Antibody Fv substitutions against ribosomal protein bS20

Target, bacterial small ribosomal subunit protein bS20: MANHKQAEKRNRQRIKRRSRNLRHLSTMRTYMKRVRRALAARQLDEAKEALPQAITAIGKAASKGVVHRNTAARYISRLTLAVNGASAD

Starting Fv, numbered sequentially along VH and VL: VH: QVQLVQSGAEVKKPGSSVKVSCKASGGSFKDYIYHWVRQAPGQGLEWMGEIDVLFHSADYNQRFKGRVTITADESTSTAYMELSSLRSEDTAVYYCARGTSPDRPGILGIWGQGTLVTVSS VL: DIVMTQTPLSLSVTPGQPASISCRSSQSLVDSKGYTLLHWYLQKPGQSPQLLIYEISNRASGVPDRFSGSGSGTDFTLKISRVEAEDVGVYYCMQISFSTFTFGQGTKLEIK

The two are predicted to dock like this:
Amino acid sequence: MANHKQAEKRNRQRIKRRSRNLRHLSTMRTYMKRVRRALAARQLDEAKEALPQAITAIGKAASKGVVHRNTAARYISRLTLAVNGASAD
Amino acid sequence: QVQLVQSGAEVKKPGSSVKVSCKASGGSFKDYIYHWVRQAPGQGLEWMGEIDVLFHSADYNQRFKGRVTITADESTSTAYMELSSLRSEDTAVYYCARGTSPDRPGILGIWGQGTLVTVSS
Amino acid sequence: DIVMTQTPLSLSVTPGQPASISCRSSQSLVDSKGYTLLHWYLQKPGQSPQLLIYEISNRASGVPDRFSGSGSGTDFTLKISRVEAEDVGVYYCMQISFSTFTFGQGTKLEIK
Repeated sequence: MANHKQAEKRNRQRIKRRSRNLRHLSTMRTYMKRVRRALAARQLDEAKEALPQAITAIGKAASKGVVHRNTAARYISRLTLAVNGASAD
Repeated sequence: QVQLVQSGAEVKKPGSSVKVSCKASGGSFKDYIYHWVRQAPGQGLEWMGEIDVLFHSADYNQRFKGRVTITADESTSTAYMELSSLRSEDTAVYYCARGTSPDRPGILGIWGQGTLVTVSS
Repeated sequence: DIVMTQTPLSLSVTPGQPASISCRSSQSLVDSKGYTLLHWYLQKPGQSPQLLIYEISNRASGVPDRFSGSGSGTDFTLKISRVEAEDVGVYYCMQISFSTFTFGQGTKLEIK
């Protein structure tokens, strides 16, 4: 009885932590997609507006340990280069 | 020069799955978005979806949601499209295509040779 | 979803004569910032599609200047000033919006 209740509590906490981590990852991906889709649609002002939001979401994902800091740096660099390349057009 | 080389023709039974490959040459594989477009015999072009290789992020035409999975393998510079629960209506040539540049990913300037998938009993 | 409608669906042209292909969208393709993402592709017999015109009127690399694109809003046109034998194939318009990529149904160009 006690071992069953403790196992259920640990399982509920594990599900909650996984859920929070998946939300951070999903949020990061949503903002990165917004930048990419704005570039695809050649909405340069929208891409420039979305870029800081994506950088913030990537940074939060890295600070929560959801993505490695080197991966986060690479994502930020590539998005920034893509937006800057579109602007130089 | 960038080339997209696709896997060979396949004959499949209804209810099965097919996975078509698209190998990119010419470097910088992960900087680009790869698209999949199909063409049934005598029919027009239909966009199926895309993958942003760097972000490991795929997006799909709602028509195929739940049946199509698009993936990429950076170590082999290869994109994949898997279509499940095949029907005879899925008989088509399947093309991969790449955007012309990372800053204009929706302009499909580089196309693979196409892969015929025939679904028949 | 945005529907792209091409007219005519088939076109037979004497070499040296002009050709014109229309593409209409079910909604305006101009967003609030003035961008319009309408592209044209050519699929020659037995070949993969190739980019012909991007962003309404810009010719892709290697495309002859006899090809031109124009239009705005919901109405777009591809023109060939003098059709040559190598121009045979199926012409597709394509729109890109925030959420969808949609092709027209195609226009087959043949030589008389």

All structures and binding effects were computed rather than measured.

1. The first variant carried VH E to Y at position 50 and A to W at 58, plus VL F to Y at 98 and S to W at 99, and was predicted to underperform the starting design. It could not be placed reliably on the target, so its contacts were unknown. VH E50 and VL F98 had both engaged target R37, and losing the glutamate's salt bridge may have contributed.

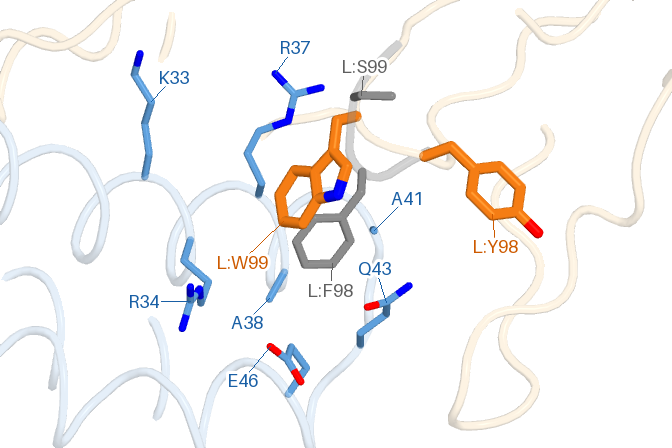
VL F to Y at position 98 and S to W at 99, laid onto the earlier pose near target R37, A38 and E46, with old side chains gray, new ones orange and target residues blue. In every panel, a dashed line is a polar contact in that particular model; some don't hold up in repeat predictions, and the text doesn't count them.

2. The predicted outcome of VH S to I at position 57 and D to R at 103, with VL Y to I at 35 and I to V at 96, was a gain in binding. VH I57 lay against target R29, M32 and K33, where serine had only grazed K33, and VL V96 met target A41. This added packing may have outweighed reduced contact at the other two positions. All four substitutions were kept.

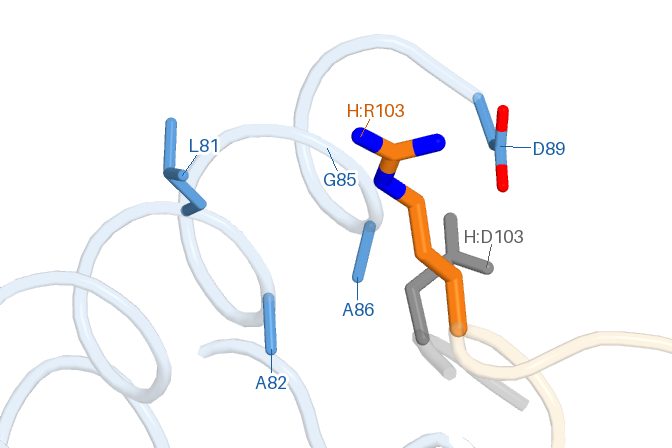
VH D to R at position 103, near target A82, G85 and A86.

3. Modelling placed VH D to F at position 31, I to G at 33 and G to L at 106 below the best design so far. VH L106 gained packing against target A40, but the salt bridge from VH D31 to target R78 disappeared, as did the light touch of VH I33 on target R36.

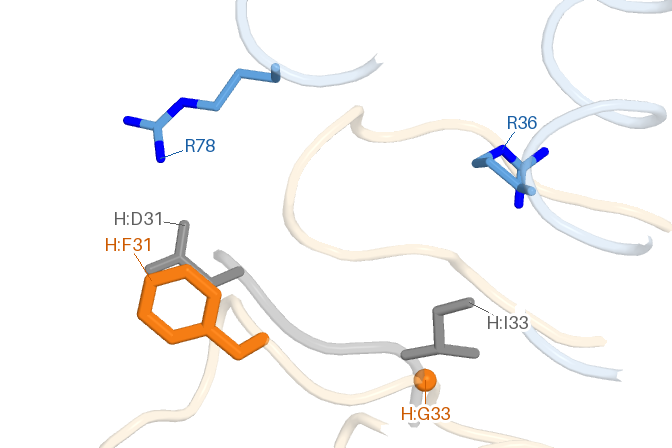
VH D to F at position 31 and I to G at 33, near target R36 and R78.

4. Once VH L to M at position 54 and VL D to S at 31 and L to A at 37 were introduced, predicted binding strengthened. VH M54 reached target Y75 as well as R78, perhaps through methionine's flexibility. The smaller VL A37 still contacted target A41 and R42, while VL V96 added target A40. All three were carried forward.

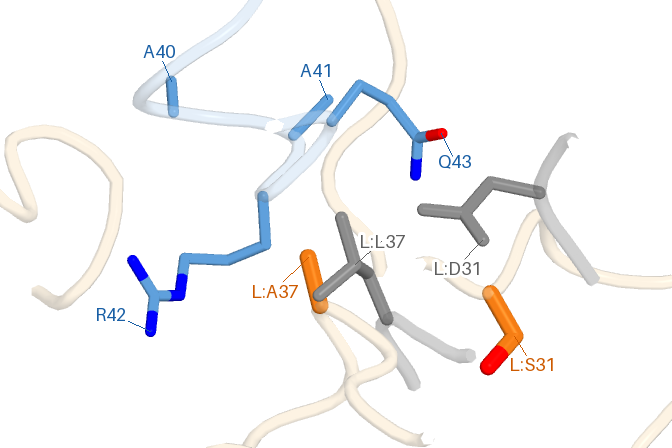
VL L to A at position 37 and D to S at 31, near target A41, R42 and Q43.

5. A variant with VH R to S at position 104 and VL K to Y at 33 and A to Y at 37 fell far short of the best design so far in predicted binding. Salt bridges from VH R104 to target D89 and VH D31 to target R78 were lost. VL Y37 hydrogen-bonded to the target backbone, but nearby packing on target L39 and A40 diminished, possibly through crowding.

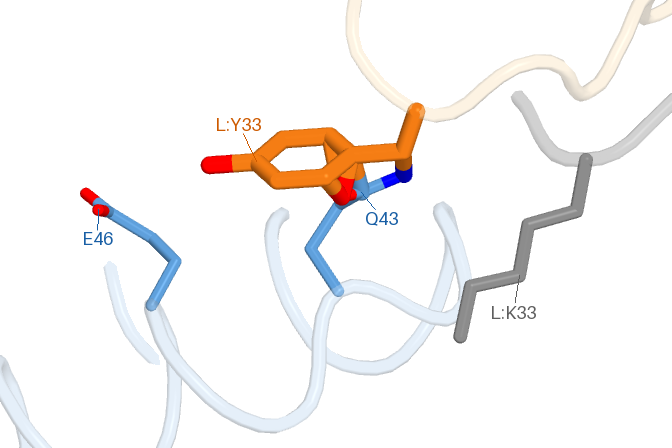
VL K to Y at position 33, near target Q43 and E46, with the old binder laid onto the new pose.

6. VH D to G at position 31 and R to N at 103, with VL F to W at 98, produced no real change in predicted binding. Salt bridges to target R78 and D89 disappeared, and VL W98 lay against target R34 and A38 instead of engaging R37. Neither bridge appeared essential, although new packing may have compensated.

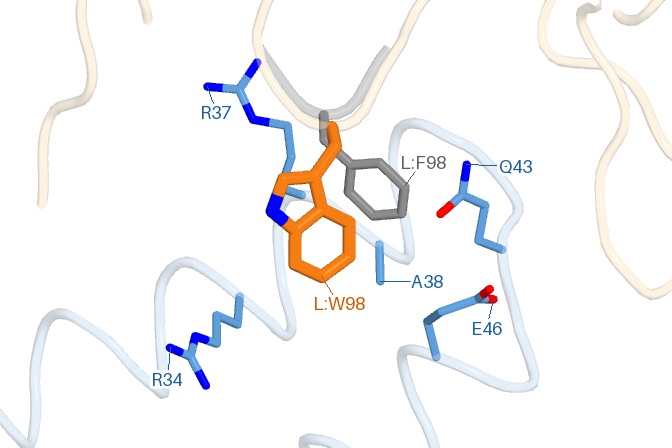
VL F to W at position 98, near target R34, R37 and A38.

7. The prediction for VL S to T at position 31 was level with the best design so far. Threonine rested against target R42 and Q43, whereas serine had only brushed Q43. The extra contact brought no evident benefit, and serine stayed.

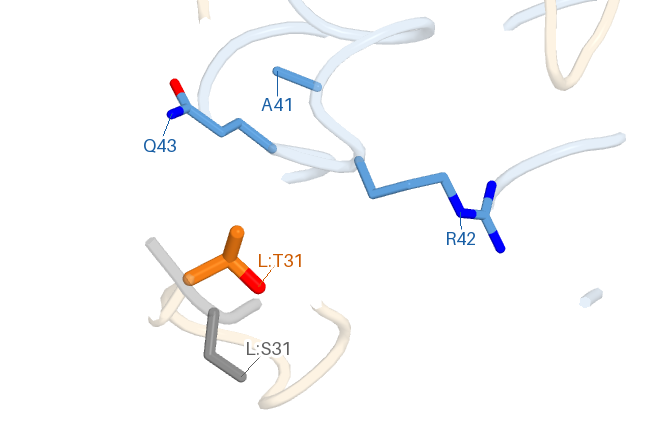
VL S to T at position 31, near target R42 and Q43.

8. With VH R to N at position 103 and VL V to S at 96 and F to D at 98, modelled binding persisted essentially unaltered. VL D98 made no lasting contact, and VH N103 lacked the bridge to target D89. Hydrogen bonds from VL S96 to the backbone of target A40 and A41, plus new VH contacts with target R36, may have offset this.

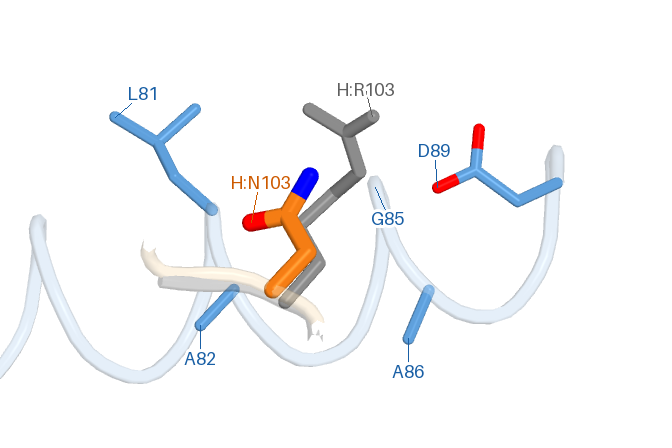
VH R to N at position 103, near target G85, A86 and D89.

9. The variant carrying only VL F to L at position 98 was predicted to outperform the best design so far. Leucine preserved the backbone hydrogen bond to target R37 and packing with A38 and E46, and added Q43. VL F101 took over packing against target R37, suggesting that leucine let the loop fit this helix more closely. It was kept.

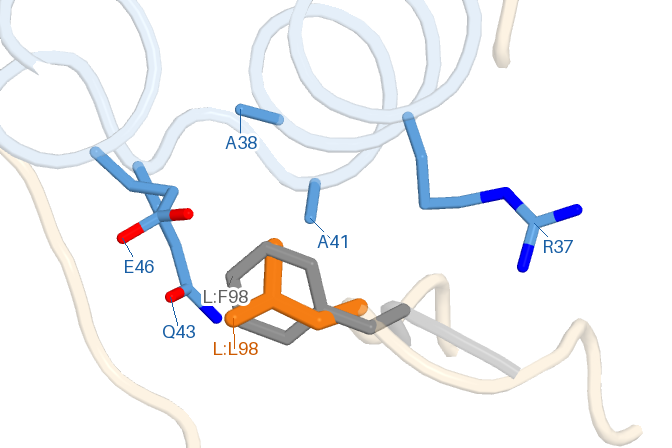
VL F to L at position 98, near target R37, A38, Q43 and E46.

10. The computed outcome of VH M to F at position 54 and I to Q at 57, with VL L to W at 98, was no real change in binding. VH F54 added target Y75, and VH Q57 exchanged some packing for a hydrogen bond to the backbone of target R29. VL W98 packed only against target R37, so gains and losses apparently balanced.

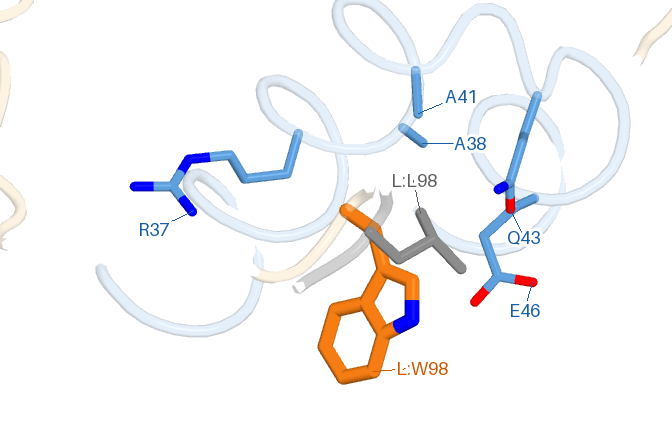
VL L to W at position 98, near target R37, A38 and Q43.

11. Modelling put VL K to N at position 33 level with the best design so far. A hydrogen bond to the backbone of target S87 gave way to packing against target L44, while VL S32 bonded to target D45. The exchange seemed even, and lysine stayed.

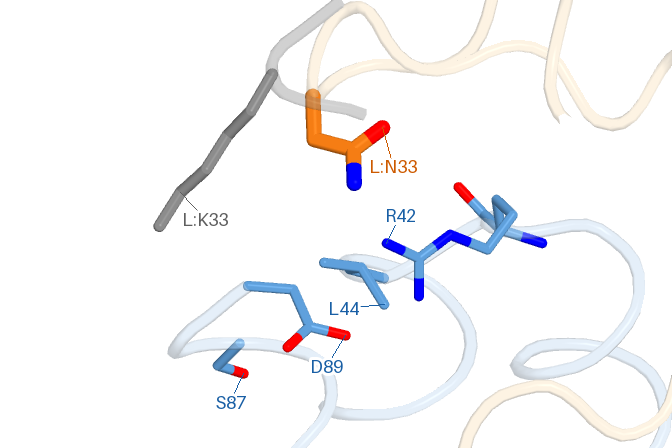
VL K to N at position 33, near target L44 and S87.

12. After VH F to Y at position 55, D to R at 59 and R to G at 104 were introduced with VL F to L at 101, predicted binding weakened sharply. No dependable model of the complex emerged. VH F55 had nestled among target M32, Y75, R78 and L79, where a hydroxyl may fit poorly. Reversing the charge of VH D59 may also have repelled its partner, target R37.

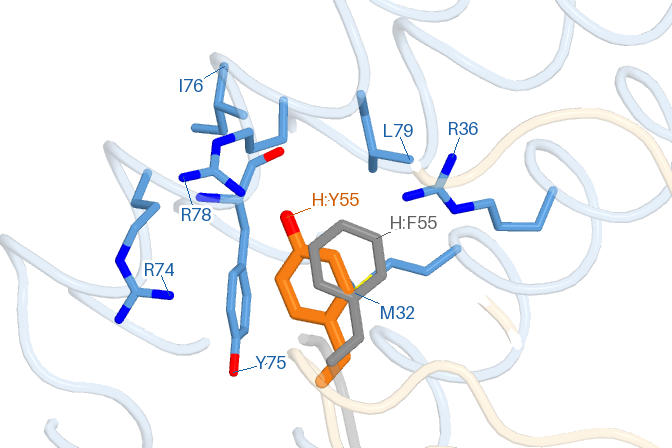
VH F to Y at position 55, laid onto the earlier pose near target M32, Y75 and L79.

13. This variant carried VH R to S at position 103 and G to T at 106, plus VL T to A at 100, and was predicted to underperform the best design so far. VH S103 and VL A100 made no stable contact. VH T106 met target A40 while VH P105 lost target L39 and A40, suggesting that the added side chain displaced its neighbour.

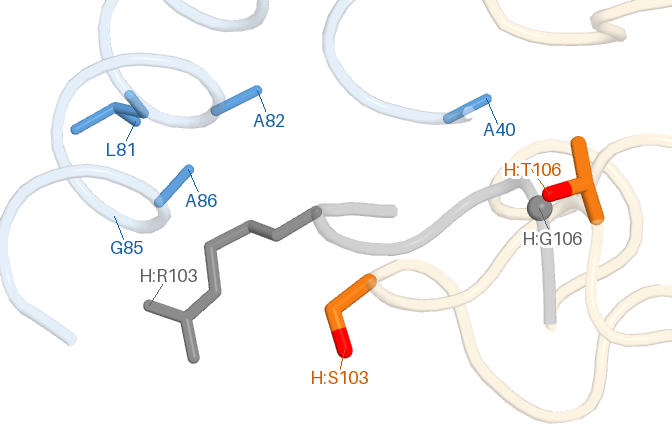
VH R to S at position 103 and G to T at 106, near target A40 and G85.

14. VH H to R at position 56 and I to E at 57, with VL E to D at 55, gave a predicted gain in binding. VH E57 formed a salt bridge with target R29, while VH E50 and D52 gained bridges to target R36 and R78, respectively. VH R56 had no stable contact and VL D55 kept the bridge to target R42, so better charge pairing by the VH acids was a plausible cause. All three were kept.

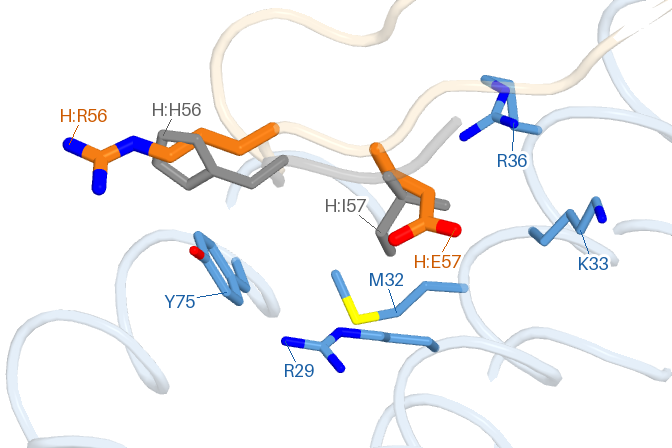
VH I to E at position 57 and H to R at 56, near target R29, K33 and Y75.

15. The prediction for VH M to F at position 54 and E to T at 57, with VL A to Q at 37 and D to E at 55, fell below the best design so far. VH F54 and VL Q37 kept their predecessors' partners. Likelier costs were VH T57 trading the target R29 salt bridge for a hydrogen bond to R36, and VL E55 losing packing against target R42.

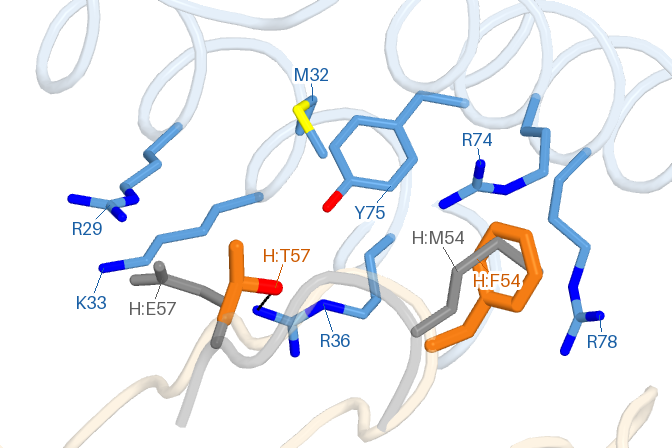
VH M to F at position 54 and E to T at 57, near target R29, R36 and Y75.

16. Once VH D to L at position 52 and VL L to F at 98 and S to D at 99 were introduced, the modelled interaction weakened. VH L52 could not form a salt bridge with target R78, although VH D31 did instead. VL F98 lacked leucine's contacts with target A38, Q43 and E46, consistent with variant 9.

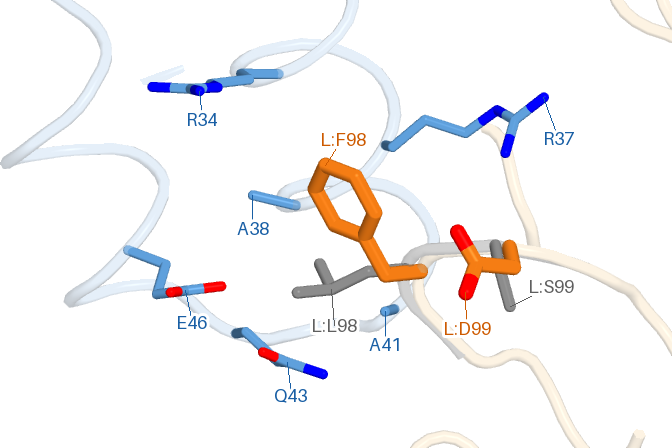
VL L to F at position 98 and S to D at 99, near target R34, R37 and A38.

17. A variant bearing VH E to I at position 57 and VL V to D at 30, A to S at 37 and D to E at 55 trailed the best design so far in predicted binding. VH I57 regained broader packing, but VH salt bridges to target R29, R36 and R78 vanished, and VL D30 left target Q43. Hydrogen bonds from VL S37 to the target backbone apparently did not compensate.

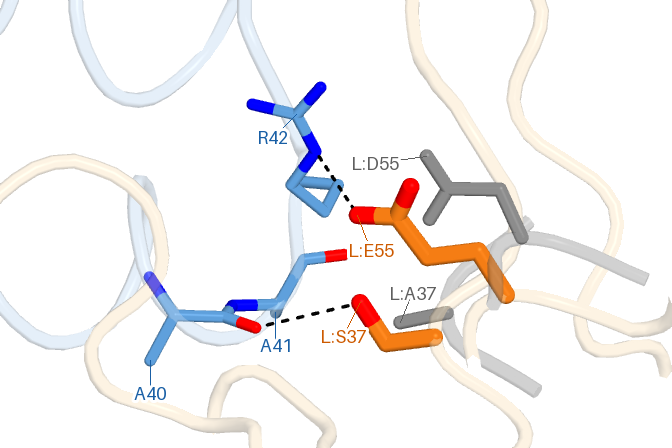
VL A to S at position 37 and D to E at 55, near target A40, A41 and R42.

18. The predicted outcome of VH F to R at position 55, R to F at 104 and G to R at 106 was a large loss of binding. The pose shifted, and both the aromatic packing of VH F55 and the bridge from VH R104 to target D89 were lost. The new arginines lay near target R36 and R37, probably causing repulsion.

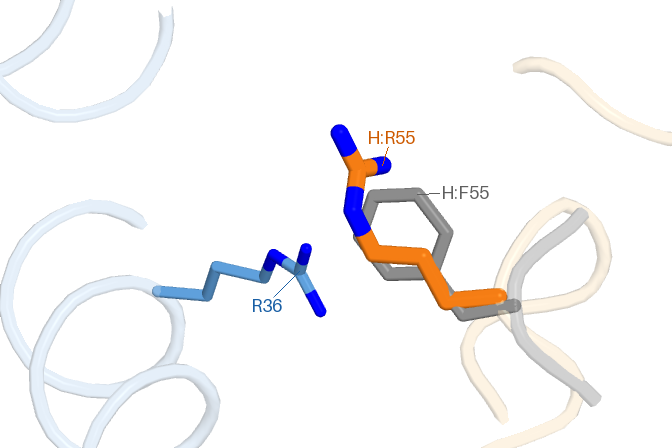
VH F to R at position 55, near target R36, with the old binder laid onto the new pose.

Variant 14 was the best overall, combining the substitutions of variants 2, 4, 9 and 14. Its interface was modelled with confidence, and its predicted binding was far better than the starting design's.

Final Fv: VH: QVQLVQSGAEVKKPGSSVKVSCKASGGSFKDYIYHWVRQAPGQGLEWMGEIDVMFREADYNQRFKGRVTITADESTSTAYMELSSLRSEDTAVYYCARGTSPRRPGILGIWGQGTLVTVSS VL: DIVMTQTPLSLSVTPGQPASISCRSSQSLVSSKGITALHWYLQKPGQSPQLLIYDISNRASGVPDRFSGSGSGTDFTLKISRVEAEDVGVYYCMQVSLSTFTFGQGTKLEIK

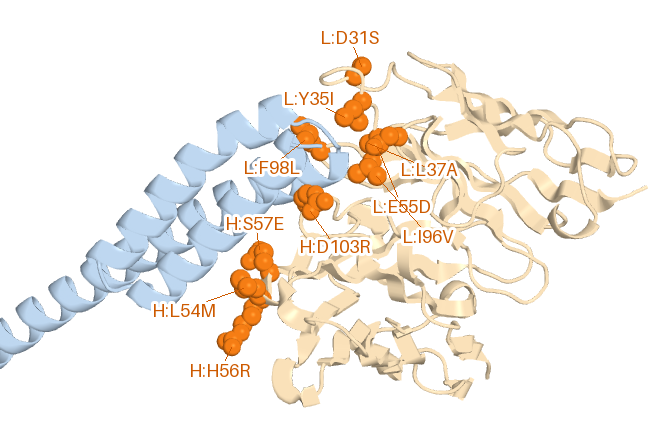
The whole final complex, with the target pale blue, the binder pale orange and side chains that differ from the start as orange spheres.

The predictions favored acidic side chains facing the target's basic residues: VH E50 for R36 and R37, VH D52 for R78, VH E57 for R29, VH D59 for K33, and VL D55 for R42. They also favored hydrophobic packing, with VH M54 and F55 around target Y75 and R78, and compact VH P105, VL A37 and VL V96 along target L39 to R42. Leucine at VL 98 was the only gain isolated by a single substitution.

The predictions disfavored variants that enlarged VH G106, put polar or bulky residues at VL 37, or brought arginine near target R36 and R37. Every variant replacing VH F55 or VH R104, a partner of target D89, fared far worse. These changes always came with others, so their individual costs remained uncertain.